User: A phenylalanine sits among charged and oily side chains on the helices of my target, the C-terminal knotted domain of ketol-acid reductoisomerase (KARI) from Ignisphaera aggregans. I have a 93-residue minibinder for that surface.

Target: TFKEETETDLFGEQVILVGGIMELIKASFETLVEEGYQPEVAYFETVNELKLIVDLIYEKGLTGMLRAVSDTAKYGGITVGKFIIDKSVRDKMKIVLERIRSGEFAREWIKEYERGMPTVFKELSELEGSTIETVGRKLREMMFRG

Starting binder: GPHEIADELFASLIEALKEEFGVEDFADLEPEPAAQMDYLARRMKLLALLTALFADRSRTSGDPDEAERSAQIAGGFYSLLVASYNEAREVLQ

Predicted structure:
Amino acid sequence: TFKEETETDLFGEQVILVGGIMELIKASFETLVEEGYQPEVAYFETVNELKLIVDLIYEKGLTGMLRAVSDTAKYGGITVGKFIIDKSVRDKMKIVLERIRSGEFAREWIKEYERGMPTVFKELSELEGSTIETVGRKLREMMFRG
Amino acid sequence: GPHEIADELFASLIEALKEEFGVEDFADLEPEPAAQMDYLARRMKLLALLTALFADRSRTSGDPDEAERSAQIAGGFYSLLVASYNEAREVLQ
Repeated sequence: TFKEETETDLFGEQVILVGGIMELIKASFETLVEEGYQPEVAYFETVNELKLIVDLIYEKGLTGMLRAVSDTAKYGGITVGKFIIDKSVRDKMKIVLERIRSGEFAREWIKEYERGMPTVFKELSELEGSTIETVGRKLREMMFRG
Repeated sequence: GPHEIADELFASLIEALKEEFGVEDFADLEPEPAAQMDYLARRMKLLALLTALFADRSRTSGDPDEAERSAQIAGGFYSLLVASYNEAREVLQ
């Protein structure tokens, strides 16, 4: 139904497609840079290589992606992934879905919009000046200008 | 230019692997090694591109600081490329 499609679209974009993936990328990149790794290498490992993994998932599924990575990556990915994305994350996802179903998110969004979107503009401003975006612009300029 | 150099570098690395291990097409390997080689090839292609691009900037920049930083960045990507090549050799053994 249209209701189910709207609910799943909002849920997916909030928990993974926009929100979840962005926060995971930021956390991963920032951790590596804070620990002294070269920012461009950190960006490759957390952003550029993520595209390669997503392409594998898209083309061959999760199982196909796992078959394509090294045995060390299989083991580390499976065990560390479950440590980071544990039961509390699933509980939060249920809360997110209920906020969508109940209209709580919609009411919060209307308030945000009526206030001139201060949350959105603050995040965009901070992100534009961040190290991850500075490095990303450099790599994209290099890759797409020749 | 650097894109063409990157393509040539990538192709040379792939051909060297094929020659060393007697493989005409990685798709003809057993399913898991074939999938591993597909992933590694995609990774190597991207790393070859970034290596060539920053190496070119290092050689062509009129700014000594930019040239030095670009050389360091190229070195970082080259190290990752070498590591991926060695992983590919392990898969093909």

How do they meet?

Reply: That phenylalanine, target F44, lies against binder helices 2 and 3, which also reach the target's glutamates and methionines. Every structure here, and every gain, loss or lack of change, is a computed estimate rather than a measurement. Each trial is compared with the baseline, the best design so far.

User: What does the replacement I73→V do in binder helix 3?

Reply: It is expected to reduce affinity, with some doubt. I73 rests against target E40, whereas the shorter valine finds no steady partner. The binder also shifts, and its L80 leaves target F44. The starting design remains the baseline.

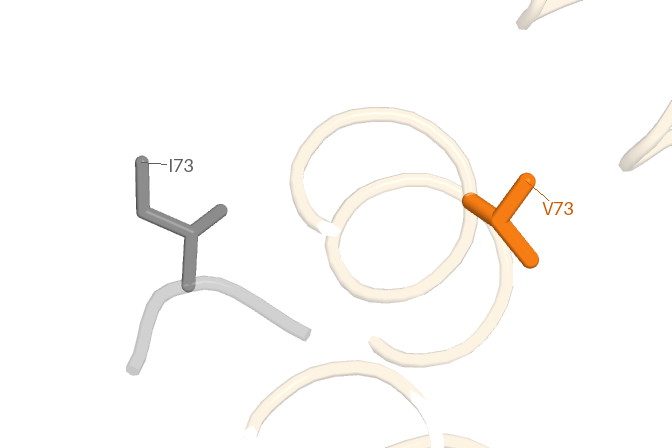
I73→V, with the old binder laid onto the new pose, the old side chain gray and the new orange; target residues, otherwise blue, are too distant to appear. Each close-up shows one of several predicted models, with close polar atoms joined by dashes; only those that persist from model to model count as bonds in the text.

User: And L47→Y with L50→F, in helix 2?

Reply: Predicted affinity is lower, so both leucines stay. The new rings keep contact with target F44, while Y47 adds hydrogen bonds to target E45 and E49, and F50 reaches target L139. However, binder R43 loses its salt bridge to E45, so the new contacts may come at the expense of a better one.

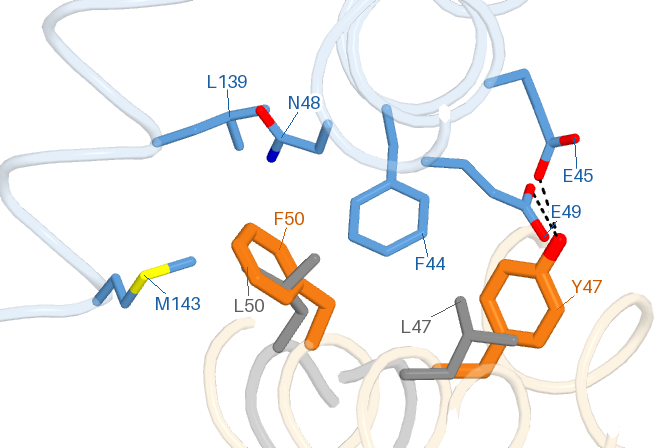
L47→Y and L50→F among target F44, E45, E49, L139 and M143.

User: What about P2→H with L53→H?

Reply: Predicted affinity is essentially unchanged, and neither is kept. In helix 1, H2 only grazes target M142, where proline had no steady contact. In helix 2, L53 touched target M142 and M143, but H53 holds only M142.

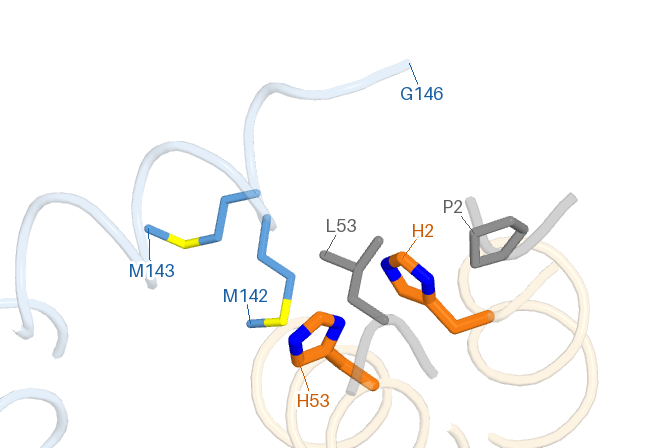
P2→H and L53→H near target M142, M143 and G146.

User: How does R42→K fare, in helix 2?

Reply: It is predicted to boost binding greatly. Arginine formed a salt bridge with target E59; lysine instead lies against target L52, which binder L46 now touches too. Binder E4 also gains a salt bridge to target R145. The charge is the same, so the slimmer side chain may simply let the helix settle better. K42 enters the baseline.

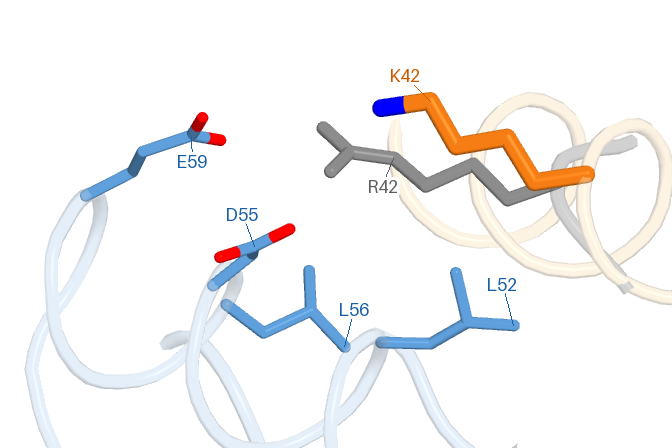
R42→K beside target L52, D55, L56 and E59.

User: What happens with Y39→H, on the same helix?

Reply: This is predicted to destabilize the complex severely. Tyrosine hydrogen-bonds to target E49 and covers target L52, I53 and L56. Histidine retains only L52, and the binder moves. A smaller, more polar ring seems a poor match for this oily patch, and Y39 stays.

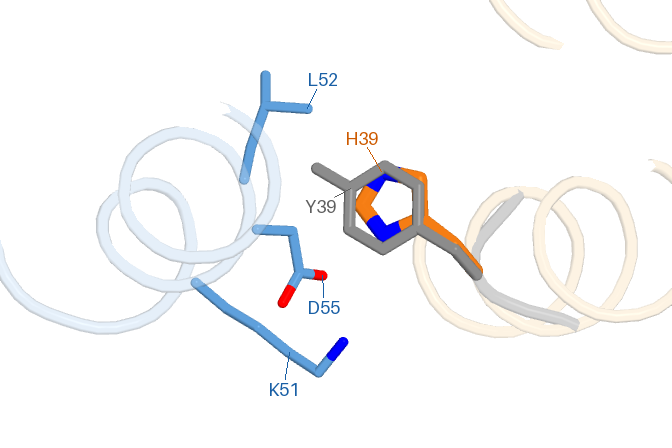
Y39→H with target K51, L52 and D55, the old binder laid onto the new pose.

User: And R57→L, further along helix 2?

Reply: Predicted affinity is far lower, and the baseline stands. R57 leans on target M142, close to the like charge of target K138. With leucine, the binder cannot be placed reliably, so there are no new contacts to explain the drop.

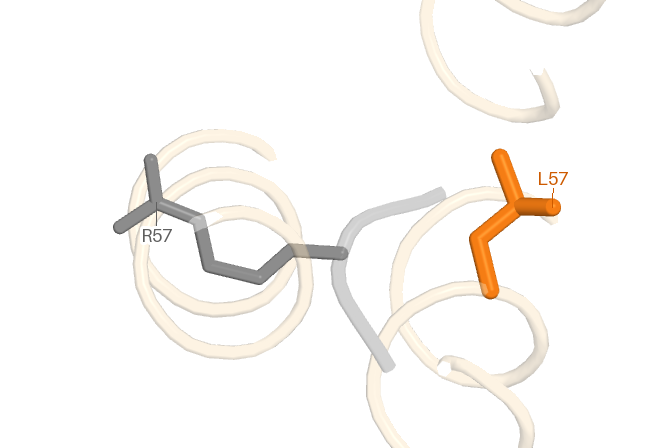
R57→L, with the old binder superimposed on the new pose and no target residue near enough to draw.

User: What of L46→P together with G76→T?

Reply: The pair is expected to enhance affinity. In helix 2, P46 keeps leucine's contact with target F44 but gives up target L52. In helix 3, glycine hardly reached target Q38 and V41, whereas threonine hydrogen-bonds to the first and rests on the second. Since proline usually strains a helix, threonine is a tempting explanation, but neither replacement is tested alone. Both carry forward.

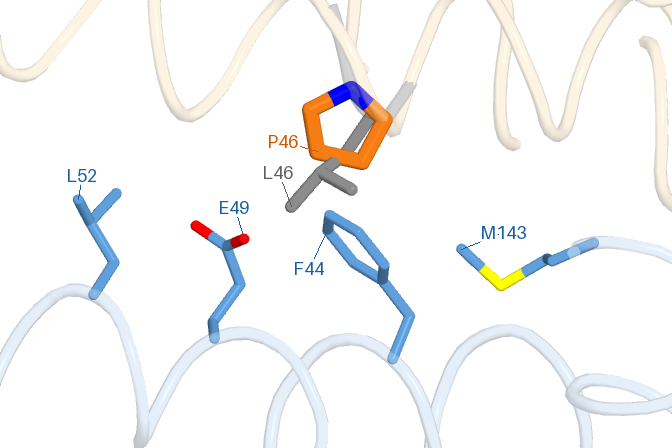
L46→P with target F44, E49, L52 and M143.

User: Then Q72→E with T76→S, both in helix 3?

Reply: Predicted binding holds about level. E72 loses the backbone hydrogen bond that Q72 made with target Q38. Serine preserves threonine's bond to Q38 but loses target V41, suggesting that the hydroxyl may matter more than the methyl. The baseline keeps Q72 and T76.

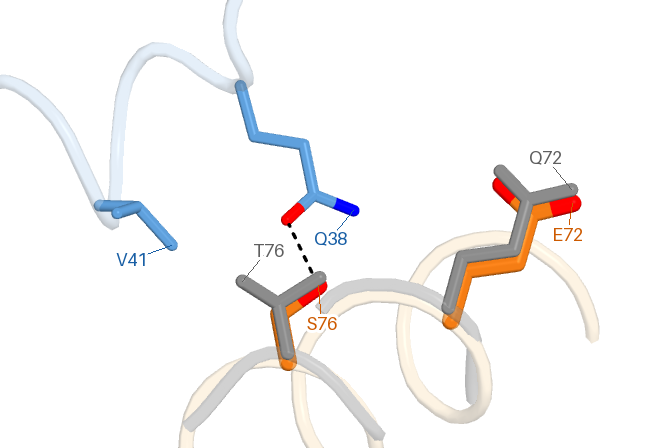
Q72→E and T76→S beside target Q38 and V41.

User: How about H3→V, E32→D and R69→W, one in each helix?

Reply: Together they are predicted to diminish binding sharply. V3 loses histidine's hydrogen bond to the backbone of target M143, and D32 loses a faint touch on target R67. W69 trades a salt bridge with target E40 for contact with target K138. The blame cannot be divided, and none is kept.

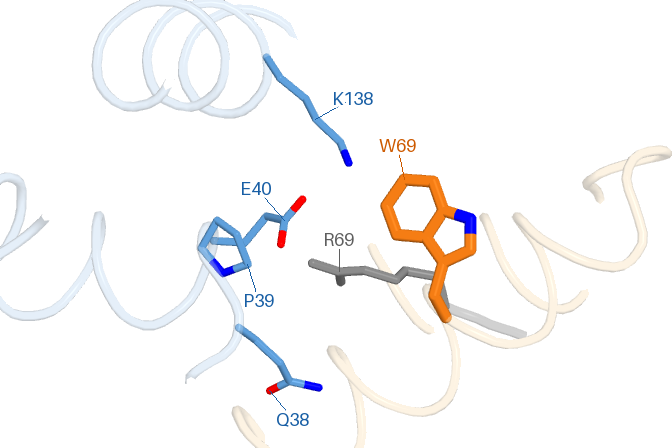
R69→W near target Q38, P39, E40 and K138.

User: What if R57→L, I73→V and E87→S are combined?

Reply: Predicted affinity is slightly higher, and all three join the baseline. L57 removes a positive charge near target K138, though it only brushes target M142. V73 maintains contact with target E40, and S87 drops a marginal contact with target S70. Alone on earlier baselines, L57 fared much worse and V73 probably worse, so their effects appear to depend on the surrounding sequence.

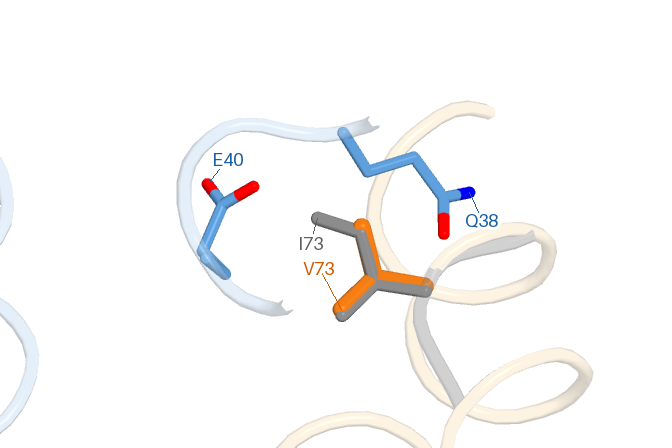
I73→V beside target Q38 and E40.

User: And Y39→I with R69→W?

Reply: Affinity is expected to stay much the same, so the baseline does too. Isoleucine retains target L52 and L56 but loses target V69. W69 replaces the salt bridge to target E40 with a hydrogen bond, and lies against both E40 and target Q38. In this combination, neither tyrosine nor arginine seems indispensable.

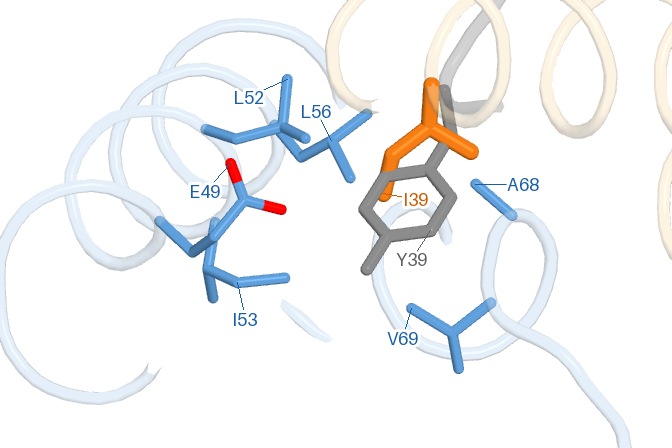
Y39→I facing target L52, I53, L56 and V69.

User: What do L49→K and V73→L do?

Reply: They are predicted to destabilize the complex and are not kept. K49 still touches target M143, while L73 adds target Q38 to valine's contact with target E40. Binder R69 loses its salt bridge to E40. That loss, or placing a charge against an oily methionine, could account for the result.

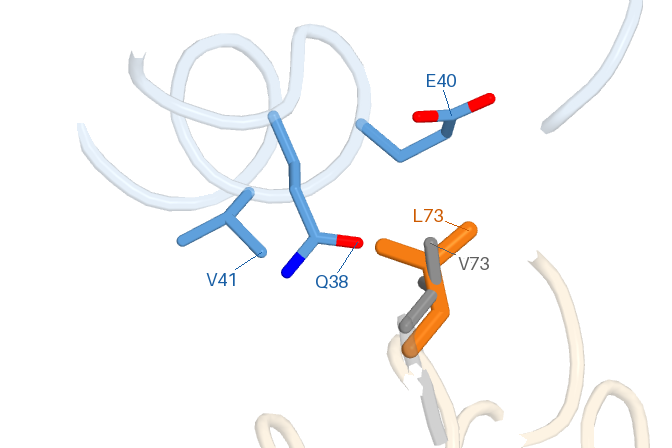
V73→L with target Q38, E40 and V41.

User: How does Y39→W with F77→N compare?

Reply: It is expected to reduce affinity greatly. In helix 3, F77 covers target E40, V41 and F44, whereas asparagine scarcely reaches F44. W39 exchanges target L52 for target A68, and binder K42 leaves L52 as well. Two hydrophobic patches thus lose cover at once, and either could be responsible. The baseline holds.

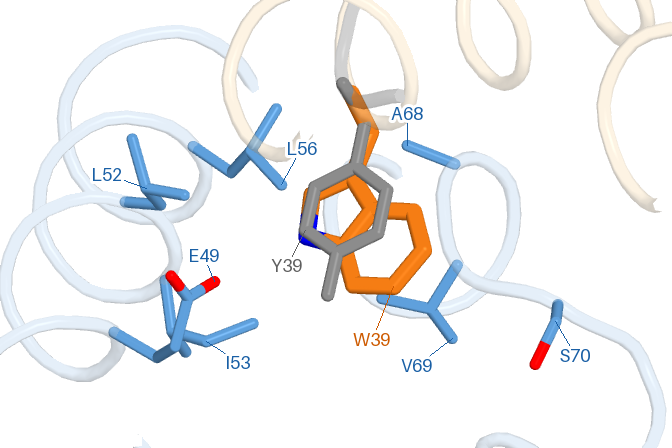
Y39→W among target L52, L56, A68 and V69.

User: And R43→Y, P46→H and F54→L, all in helix 2?

Reply: Predicted affinity falls, so none carries forward. Y43 and H46 both contact target F44, E49 and L52, where proline touched only F44. But R43's salt bridges to target E45 and E49 give way to hydrogen bonds from the new rings. L54 keeps target M142 while losing phenylalanine's reach to target E40, K138 and L139. The added central contacts apparently fail to compensate.

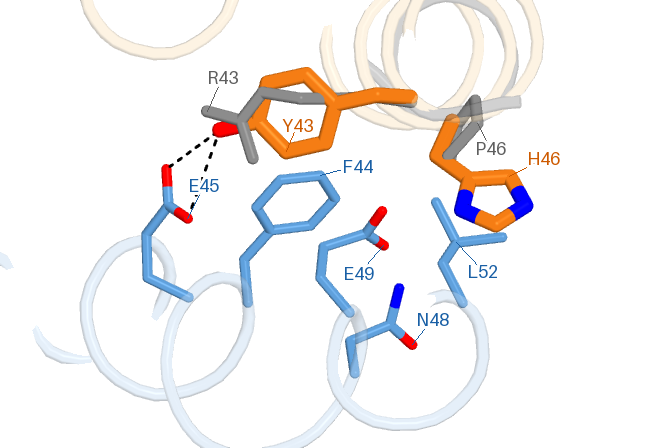
R43→Y and P46→H against target F44, E45, N48, E49 and L52.

User: What about R69→S, Q72→R and V73→I?

Reply: This set is predicted to diminish binding, though that is uncertain. R72 preserves the backbone hydrogen bond to target Q38, and I73 still meets target E40. Serine loses R69's salt bridge to E40, a plausible cost that this trial does not isolate. The baseline is unchanged.

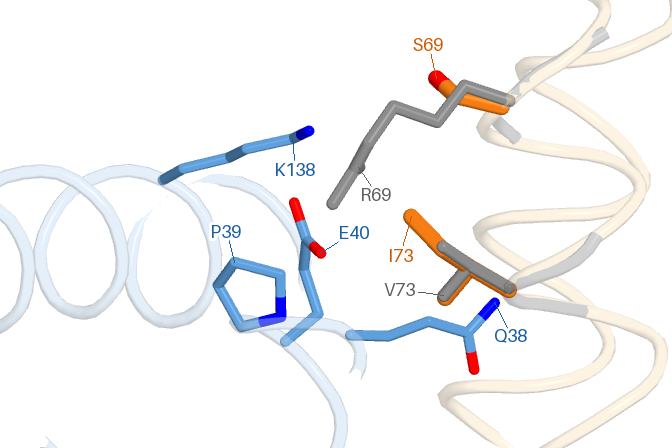
R69→S and V73→I near target Q38, P39, E40 and K138.

User: And Y39→H paired with T76→N?

Reply: Predicted affinity is probably lower, and neither is adopted. Here histidine retains tyrosine's partners, target L52, L56 and V69, though its polarity may suit them less. N76 still hydrogen-bonds to target Q38 but loses target V41, and binder Q72 loses its backbone bond to Q38.

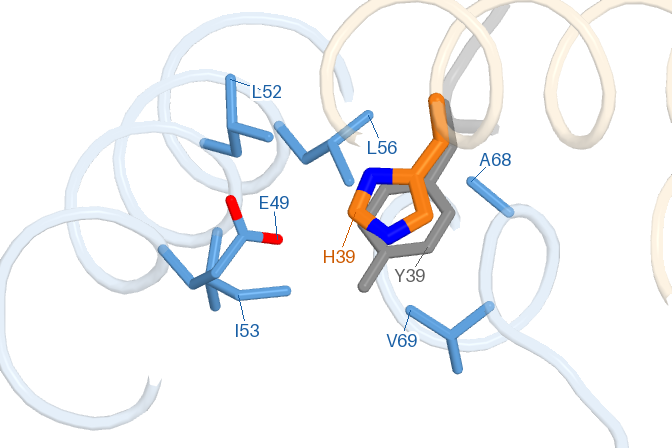
Y39→H facing target L52, I53, L56 and V69.

User: What does P46→Y do alone?

Reply: It is predicted to diminish binding drastically, so P46 stays. Proline sits against target F44, while the tyrosine variant has no dependable bound arrangement. The large ring may not fit here, but no contacts are available to confirm that.

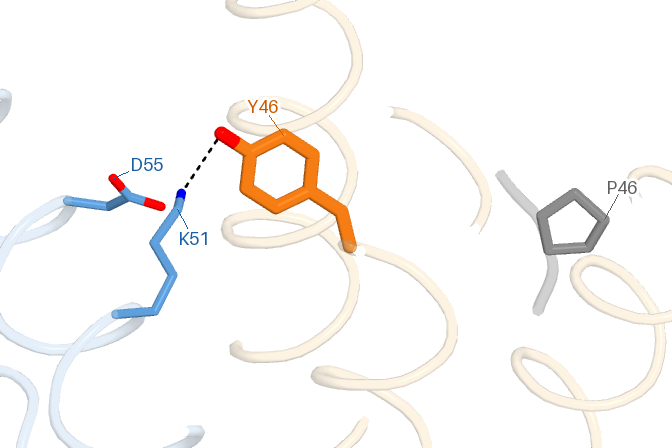
P46→Y with target K51 and D55, the old binder laid onto the new pose.

User: How about Y39→L, L49→M and V73→N?

Reply: They are expected to reduce affinity and are not retained. L39 keeps target L52, L56 and V69, but M49 has only a glancing contact with target M143. N73 stays against target E40 and adds hydrogen bonds to it and target Q38. Those bonds may not repay the cost of taking polar groups out of water.

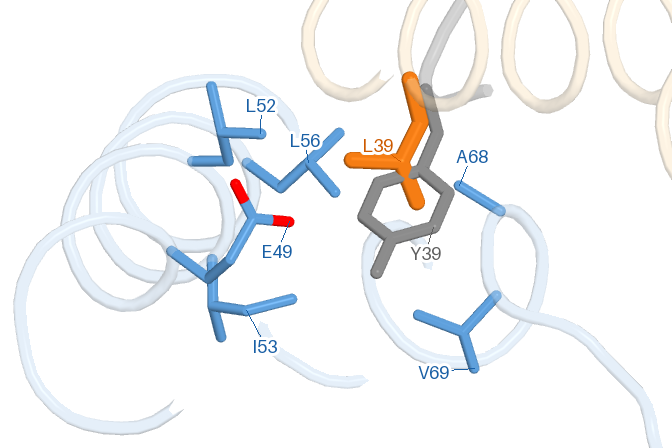
Y39→L among target L52, I53, L56 and V69.

User: Which design comes out best overall?

Reply: The one carrying R42→K, L46→P, R57→L, I73→V, G76→T and E87→S. Its predicted affinity is far higher than the starting binder's, and its interface is modelled with confidence.

Best design: GPHEIADELFASLIEALKEEFGVEDFADLEPEPAAQMDYLAKRMKPLALLTALFADLSRTSGDPDEAERSAQVAGTFYSLLVASYNSAREVLQ

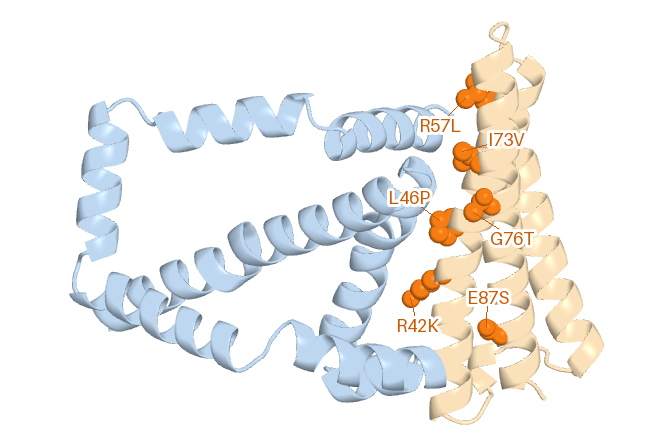
The whole final complex, with the target pale blue, the binder pale orange and side chains that differ from the start as orange spheres.

User: So what does this target want from a binder?

Reply: The predictions favor a hydrophobic center, with binder P46, L47, L50 and F77 around target F44, and binder L49, L53 and F54 across the patch formed by target L139, M142 and M143. Beside target L52, they favor lysine over arginine at binder position 42, the clearest single gain, and tyrosine or perhaps isoleucine at position 39.

Around that center, they favor matched polar partners: binder R43 for target E45 and E49, a hydrogen-bond donor such as binder R69 for target E40, and a small hydroxyl side chain at binder position 76 for target Q38. These preferences rest on combined replacements and are less certain.

They argue most directly against histidine at binder position 39 and tyrosine at 46. More tentatively, they disfavor polar side chains at 49 or 77, and extra aromatic contacts that come at the cost of binder R43's salt bridges.